The target is precorrin-6A synthase (deacetylating) from Mycobacterium.

Target sequence: MQALTARHRIPLNDVGEPVLITTGRQLRERGLTGSAVVMLDADCAFRGCPPQTRIWWGAYLGTEHELLVAGTVGEVGARIVELRAEARARHGWIMDTYLLRAAE

Starting minibinder: GEEEEAERRFREMIRTFIEEFIDAFADFFRALRNLAEKSKSDEEFRREFRENVRMFMVNMRITMELLMLAIRQELRALRAAQ

Co-folded model of the target and the binder:
């Protein structure tokens, strides 16, 4: 959790907000309420979220190959999918994590 | 009820994480095999191998920390349902 929030420089106005830690499969099945961190998500389940959902996506966190993208799912979702596929093709593997916040 | 749903959610979470970890390791080891096959020199191979192992270990550590937090969250929910 701290690595993702530090790397994205997420505003701390929501300090103490409950955050569900889950997987893409659980996100697809249960949907998003509030905030969630999603890990190990090959299927990019954020695409099923409303377009105004806020997302902070990262891959290869804490390394010189780190990738970071932030915005709403509507604005950056397709870019994340493309970047994820390009990075996986380059390195042969990928591990990514993302934070979602439901729109108010 | 609530206890039955919490137990099912816990088992599903564990199964899903196991499947995702298996996939992540398979991709990583396949990538290392392909690196050994494609490298043009021993020096290039050693450099890329070390870099990929370091990257994977850093990110696996992050993922394992998140998994432990997820397990604690589900165990709290399970105890509350009892």
């Amino acid at each position: 959790m701290q690595a993702l929030t530090a790397r994205h420089r997420i505003p701390l106005n929501d300090v103490g907000e409950p955050v569900l830690i889950t997987t893409g499969r659980q996100l697809r099945e249960r949907g998003l309420t509030g905030s969630a961190v999603v890990m190990l998500d090959a299927d990019c389940a954020f695409r099923g979220c409303p377009p105004q959902t806020r997302i902070w996506w990262g891959a290869y966190l804490g390394t010189e190959h780190e990738l970071l993208v932030a915005g709403t799912v509507g604005e950056v979702g397709a870019r994340i999918v493309e970047l994820r596929a390009e990075a996986r093709a380059r390195h042969g593997w990928i591990m990514d994590t993302y934070l979602l916040r439901a729109a108010e | 009820g609530e206890e039955e749903e919490a137990e099912r959610r816990f088992r599903e979470m564990i199964r899903t994480f196991i499947e995702e970890f298996i996939d992540a390791f398979a991709d990583f080891f396949r990538a290392l095999r392909n690196l050994a096959e494609k490298s043009k020199s021993d020096e290039e191979f050693r450099r890329e191998f070390r870099e990929n192992v370091r990257m994977f270990m850093v990110n696996m550590r992050i993922t394992m920390e998140l998994l432990m937090l997820a397990i604690r969250q589900e165990l709290r929910a399970l105890r509350a349902a009892q």

All structures and effects reported here are computed predictions, not measurements.

## Variant 1: Q73L

Predicted binding verdict on Q73L in the binder: worsened. On helix 2, Gln73 hydrogen-bonds to the target backbone at Val19 and Ile21. Leucine cannot make these bonds and only grazes Ile21, which probably explains the loss. The starting design remains the baseline.

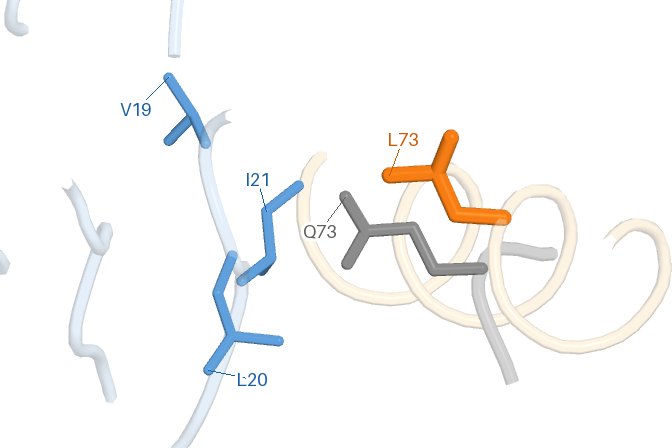
Q73L beside target Val19, Leu20 and Ile21, with the old side chain gray, the new one orange and target residues blue. Here and below, any dashes link polar atoms that lie close in one sampled model; a bond that most other predictions lack is treated as absent in the text.

## Variant 2: E19M+E74M

Introducing E19M+E74M is predicted to leave affinity about the same. Glu19 on helix 1 gives up a salt bridge to target Arg25, and Glu74 on helix 2 a glancing contact with target Arg30. Neither methionine settles against the target, so both interactions appear dispensable. The baseline stays.

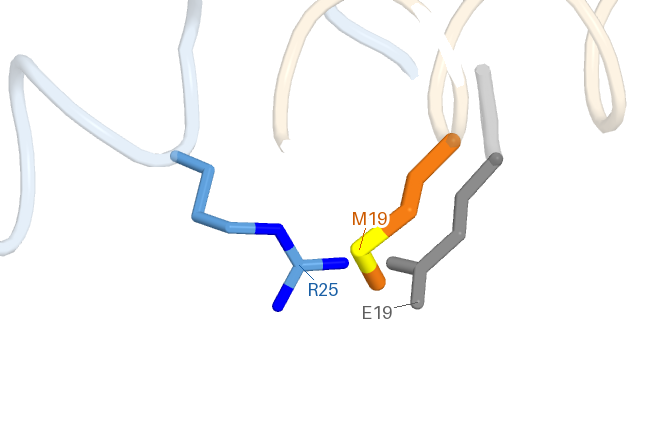
E19M near target Arg25.

## Variant 3: L66V

One would expect L66V to bind more weakly than the baseline. Leu66 on helix 2 rests against target Met1, Ile21, Val37 and Met39. Valine reaches only Ile21 and Met39 and seems too short for this hydrophobic patch, even with binder Leu67 now meeting Met39.

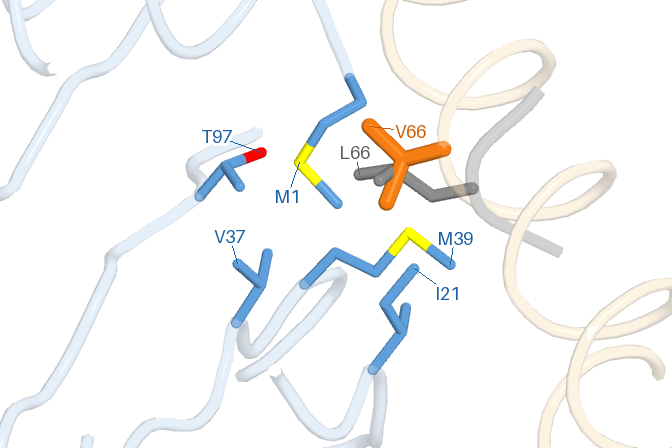
L66V among target Met1, Ile21, Val37 and Met39.

## Variant 4: F28Y+Q73I

There is reason to expect that F28Y+Q73I makes binding much weaker. Tyr28 on helix 1 keeps the contact with target Trp93, but Ile73 loses the backbone hydrogen bonds and meets target Leu12 instead. Binder Leu66 also leaves target Ile21 and Val37. Losing glutamine again looks costly, though tyrosine may contribute.

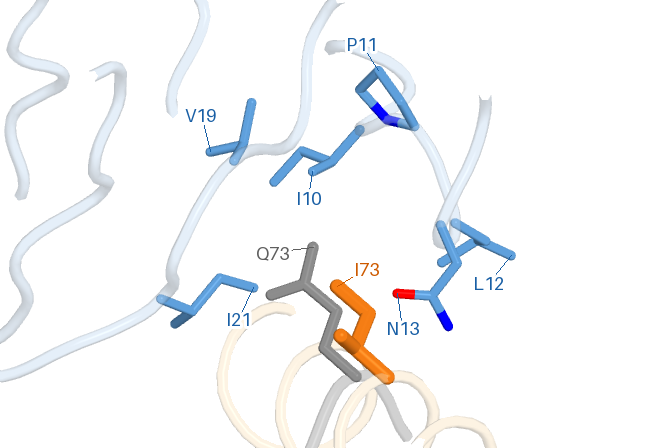
Q73I near target Leu12, Val19 and Ile21, with the old binder laid onto the new pose.

## Variant 5: F17M

Predicted binding verdict on F17M: steady. Methionine on helix 1 covers target Thr23 and Met39 as phenylalanine does, suggesting the ring is unnecessary. Target Arg25 trades its salt bridges with binder Glu19 and Glu20 for one with Glu12. The replacement is not kept.

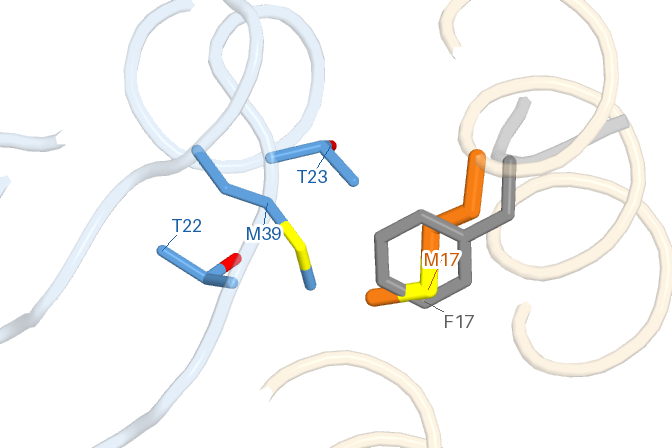
F17M beside target Thr23 and Met39.

## Variant 6: R15Q+F21P

Introducing R15Q+F21P roughly preserves the modelled affinity. On helix 1, Gln15 removes a positive charge near target Arg25, while Pro21 retains phenylalanine's contact with target Leu40. Proline usually strains a helix, so a cost and a benefit could be cancelling. The baseline stays.

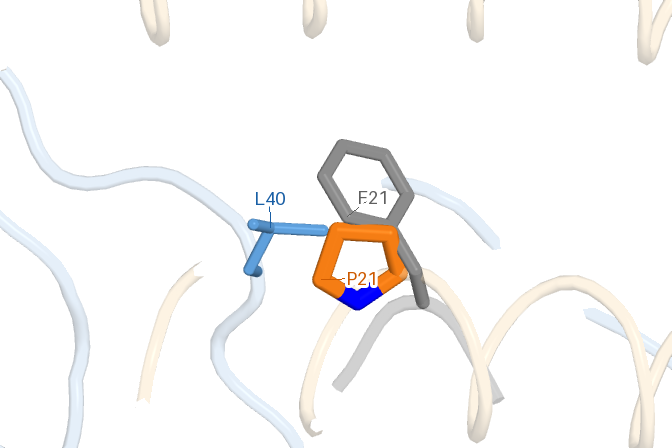
F21P beside target Leu40.

## Variant 7: F21M+N59Q

One would expect F21M+N59Q to bind more tightly than the baseline. Met21 still lies against target Leu40. On helix 2, Gln59 keeps asparagine's hydrogen bond to the target Leu61 backbone and its contacts with Tyr60 and Met95, and adds Trp93. The longer reach may help, but neither replacement is tested alone. Both enter the baseline.

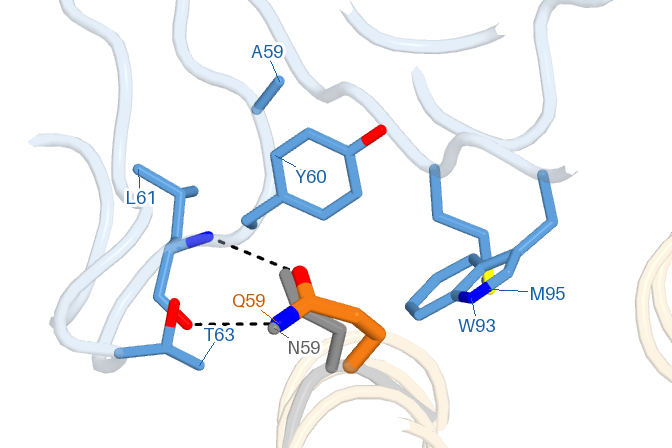
N59Q among target Tyr60, Leu61, Trp93 and Met95.

## Variant 8: T16D+A31S

There is reason to expect that T16D+A31S makes binding neither stronger nor weaker. On helix 1, Asp16 adds a hydrogen bond to target Thr23 and a salt bridge to Arg25, both already touched by threonine. Ser31 keeps target Gly92 but loses Trp93. Gains and losses may balance, and neither replacement is kept.

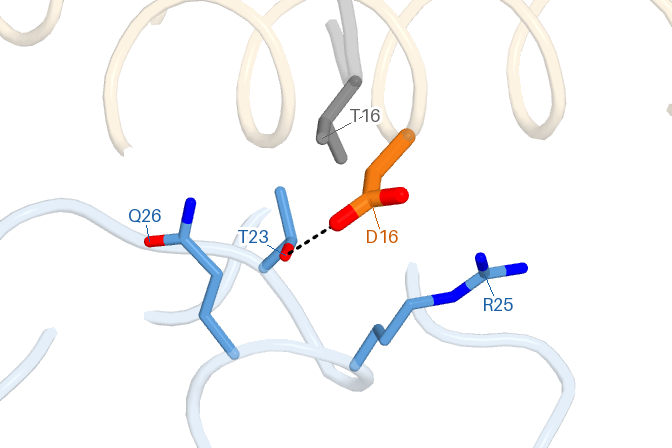
T16D beside target Thr23, Arg25 and Gln26.

## Variant 9: Q59R+A70G

Predicted binding verdict on Q59R+A70G: greatly worsened. The binder can no longer be placed reliably, so no new contacts explain the result. Arginine might fit poorly where Gln59 bonds to target Leu61, while glycine removes the methyl group facing target Ile21 and could loosen helix 2.

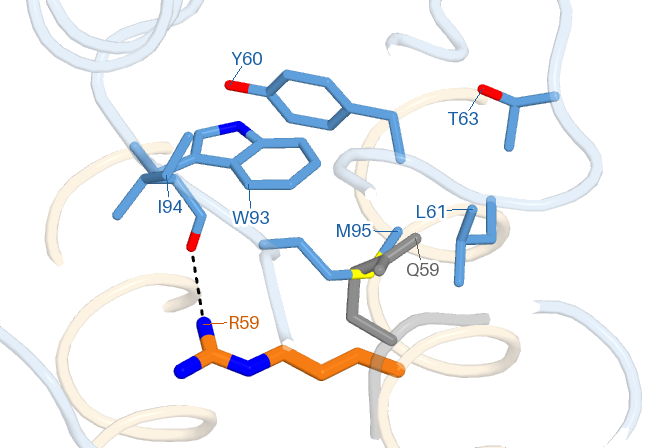
Q59R with target Tyr60, Leu61, Trp93 and Met95.

## Variant 10: A70W

Introducing A70W leaves the predicted affinity about level. Alanine touches only target Ile21, whereas tryptophan also bonds to its backbone and reaches Thr23, Gln26 and Met39. There seems to be room for bulk, but the contacts do not explain why it brings no gain. Ala70 stays.

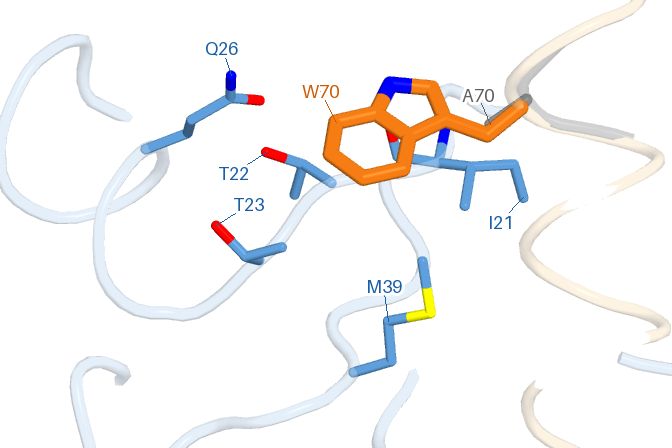
A70W among target Ile21, Thr23, Gln26 and Met39.

## Variant 11: M55Y+L66V

One would expect M55Y+L66V to bind far more weakly than the baseline. Tyr55 on helix 2 loses target Tyr60 and gains a hydrogen bond to Glu64, while Val66 loses target Ile21 and Val37. Valine is already unfavorable alone in the starting design, and the bulkier tyrosine may add to the penalty.

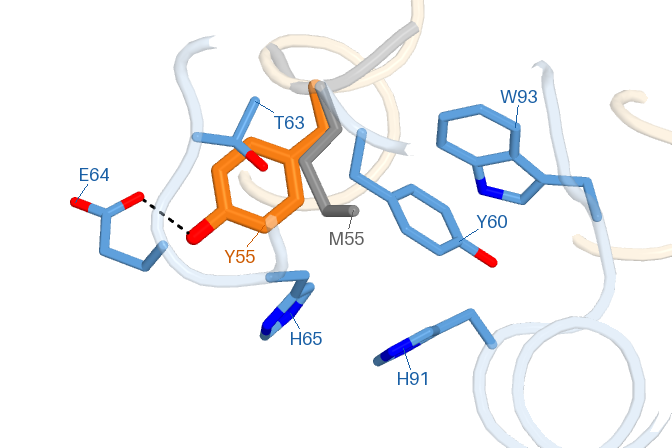
M55Y among target Tyr60, Glu64, His65 and Trp93.

## Variant 12: A24R

There is reason to expect that A24R makes binding stronger. Ala24 on helix 1 only brushes target Met95. Arginine hydrogen-bonds to the target backbone at Leu40 and Asp41 and lies along Leu40, Ala42 and Met95. Its length probably bridges a gap, bringing hydrogen-bond donors to backbone carbonyls. A24R joins the baseline.

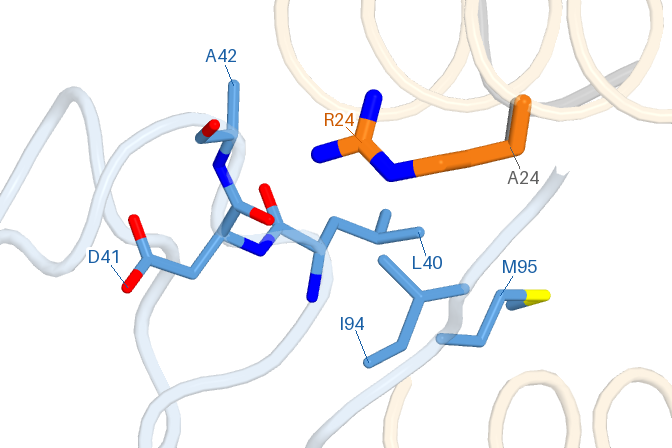
A24R beside target Leu40, Asp41, Ala42 and Met95.

## Variant 13: E19D

Predicted binding verdict on E19D: steady. The shorter aspartate retains the salt bridge to target Arg25, consistent with the earlier tolerance at this position. Glu19 stays.

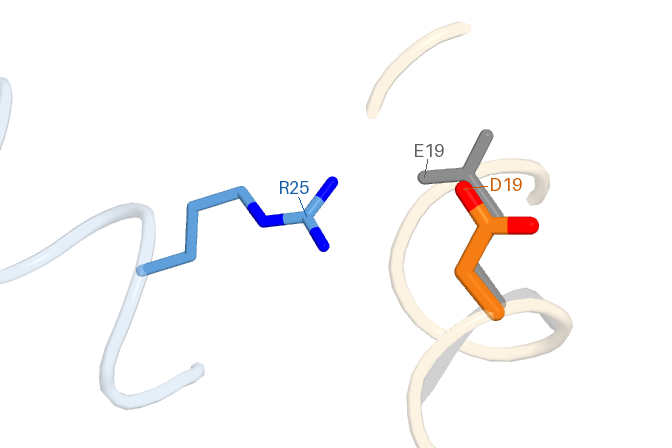
E19D near target Arg25.

## Variant 14: M21D+L66I

Introducing M21D+L66I lowers the predicted affinity. Asp21 hardly reaches target Leu40, and Ile66 retains only target Met39 from leucine's patch. A charge beside a nonpolar surface and branching close to the backbone could each spoil the packing.

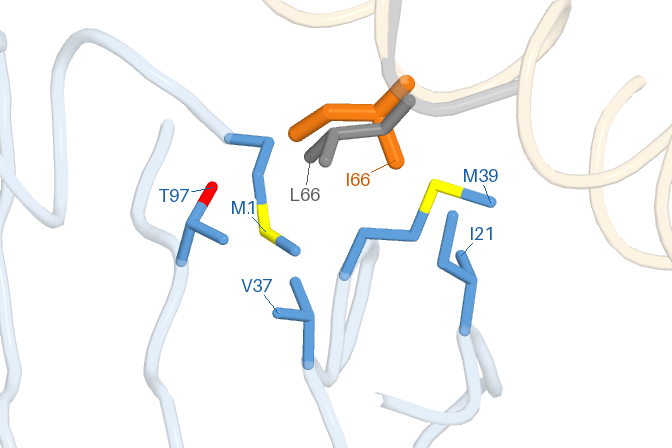
L66I among target Met1, Ile21, Val37 and Met39.

## Variant 15: E51L+R54H

One would expect E51L+R54H to bind about as tightly as the baseline. On helix 2, Leu51 touches target His65 without glutamate's hydrogen bond, and His54 loses arginine's salt bridge to target Glu64. These polar links appear to contribute little. The baseline stays.

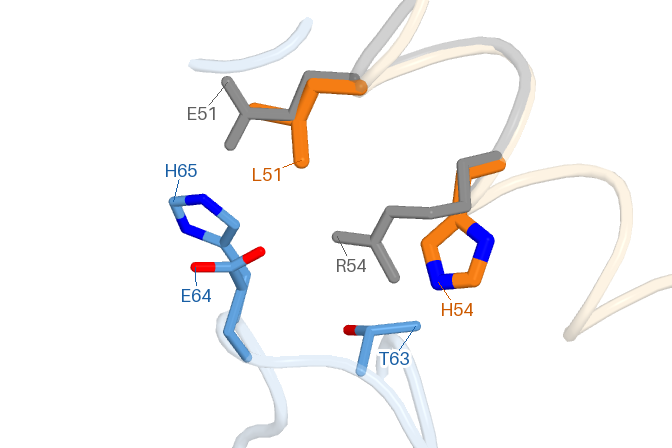
E51L+R54H near target Thr63, Glu64 and His65.

## Variant 16: F17V+M55K

There is reason to expect that F17V+M55K changes binding little. Val17 keeps the contact with target Leu40 that Phe17 makes in this baseline. Lys55 loses target Tyr60 but forms a salt bridge to Glu64 and a hydrogen bond to His65, perhaps compensating. Neither is carried forward.

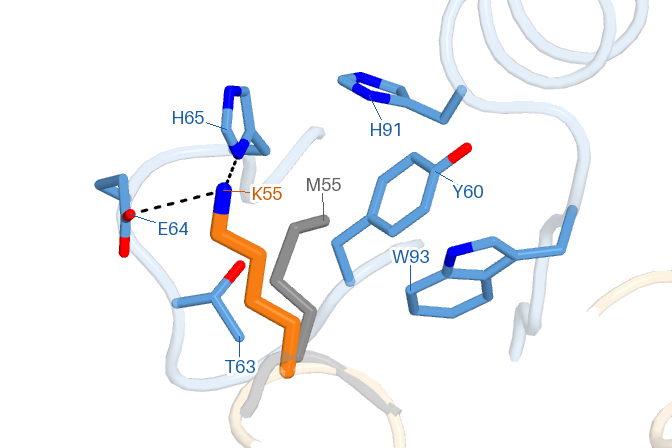
M55K among target Tyr60, Glu64, His65 and Trp93.

## Variant 17: F56Y+I62P

Predicted binding verdict on F56Y+I62P: worsened. Tyr56 preserves the contacts with target Trp93 and Met95. Ile62 rests on target Ala3 and Leu61, whereas proline only skims Met1 and Ala3. Proline within helix 2 is the likelier cause, though its effect is not isolated.

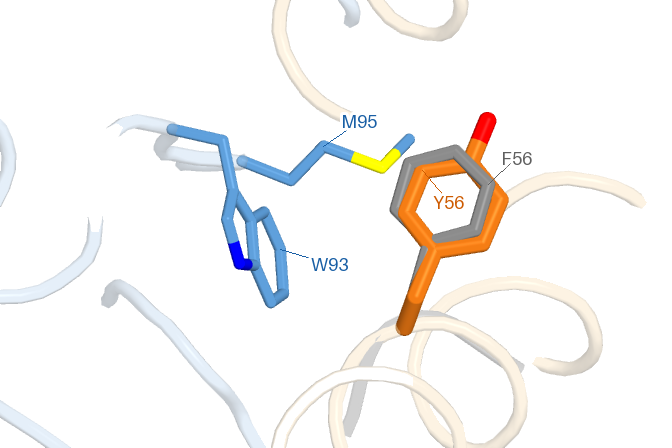
F56Y beside target Trp93 and Met95.

## Variant 18: R9Q+M21K

Introducing R9Q+M21K lowers the computed affinity. Gln9 on helix 1 removes a like charge near target Arg30 and makes no lasting contact, while Lys21 largely withdraws from target Leu40. As with aspartate, charge at binder position 21 plausibly suits this nonpolar neighbor poorly.

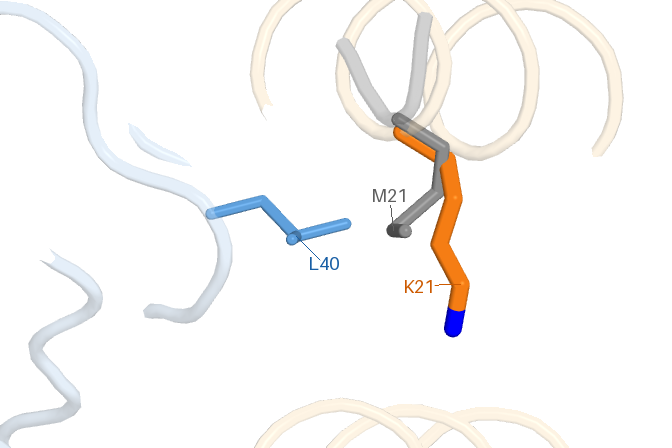
M21K beside target Leu40.

## Final design

The best design carries F21M+A24R+N59Q. It is predicted to bind far better than the start, with a confidently modelled interface.

Final sequence: GEEEEAERRFREMIRTFIEEMIDRFADFFRALRNLAEKSKSDEEFRREFRENVRMFMVQMRITMELLMLAIRQELRALRAAQ

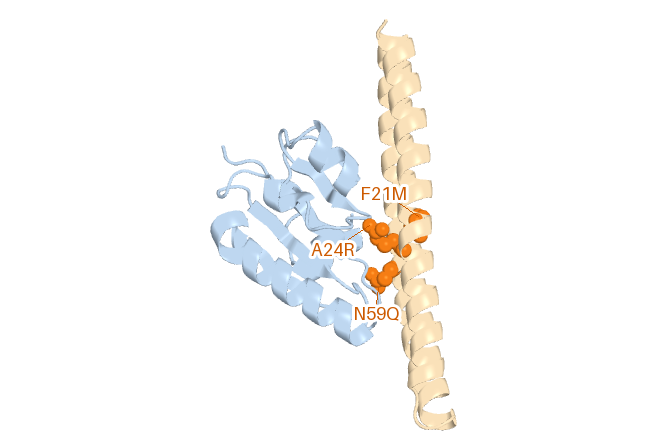
The final complex, with the target pale blue, the binder pale orange and the F21M+A24R+N59Q side chains as orange spheres.

The predictions favor a binder that hydrogen-bonds to the target's backbone: Arg24 to target Leu40 and Asp41, Gln59 to target Leu61, and Gln73 to target Val19 and Ile21. Single replacements support Arg24 and Gln73, while Gln59 is supported only together with Met21.

They also favor nonpolar packing, with binder Leu66 spanning target Met1, Ile21, Val37 and Met39, and an uncharged side chain such as binder Met21 against target Leu40. Binder Phe28, Met55 and Phe56 surround target Trp93, and binder Ile62 covers target Ala3 and Leu61, though none is tested alone.

Binder positions 17, 19, 51 and 54 tolerate the replacements tried, and added bulk at 70 brings no predicted gain. Avoid valine at 66 and aliphatic side chains at 73. On the weaker evidence of paired replacements, also avoid charge at 21, isoleucine at 66, proline at 62 and the combination Q59R+A70G.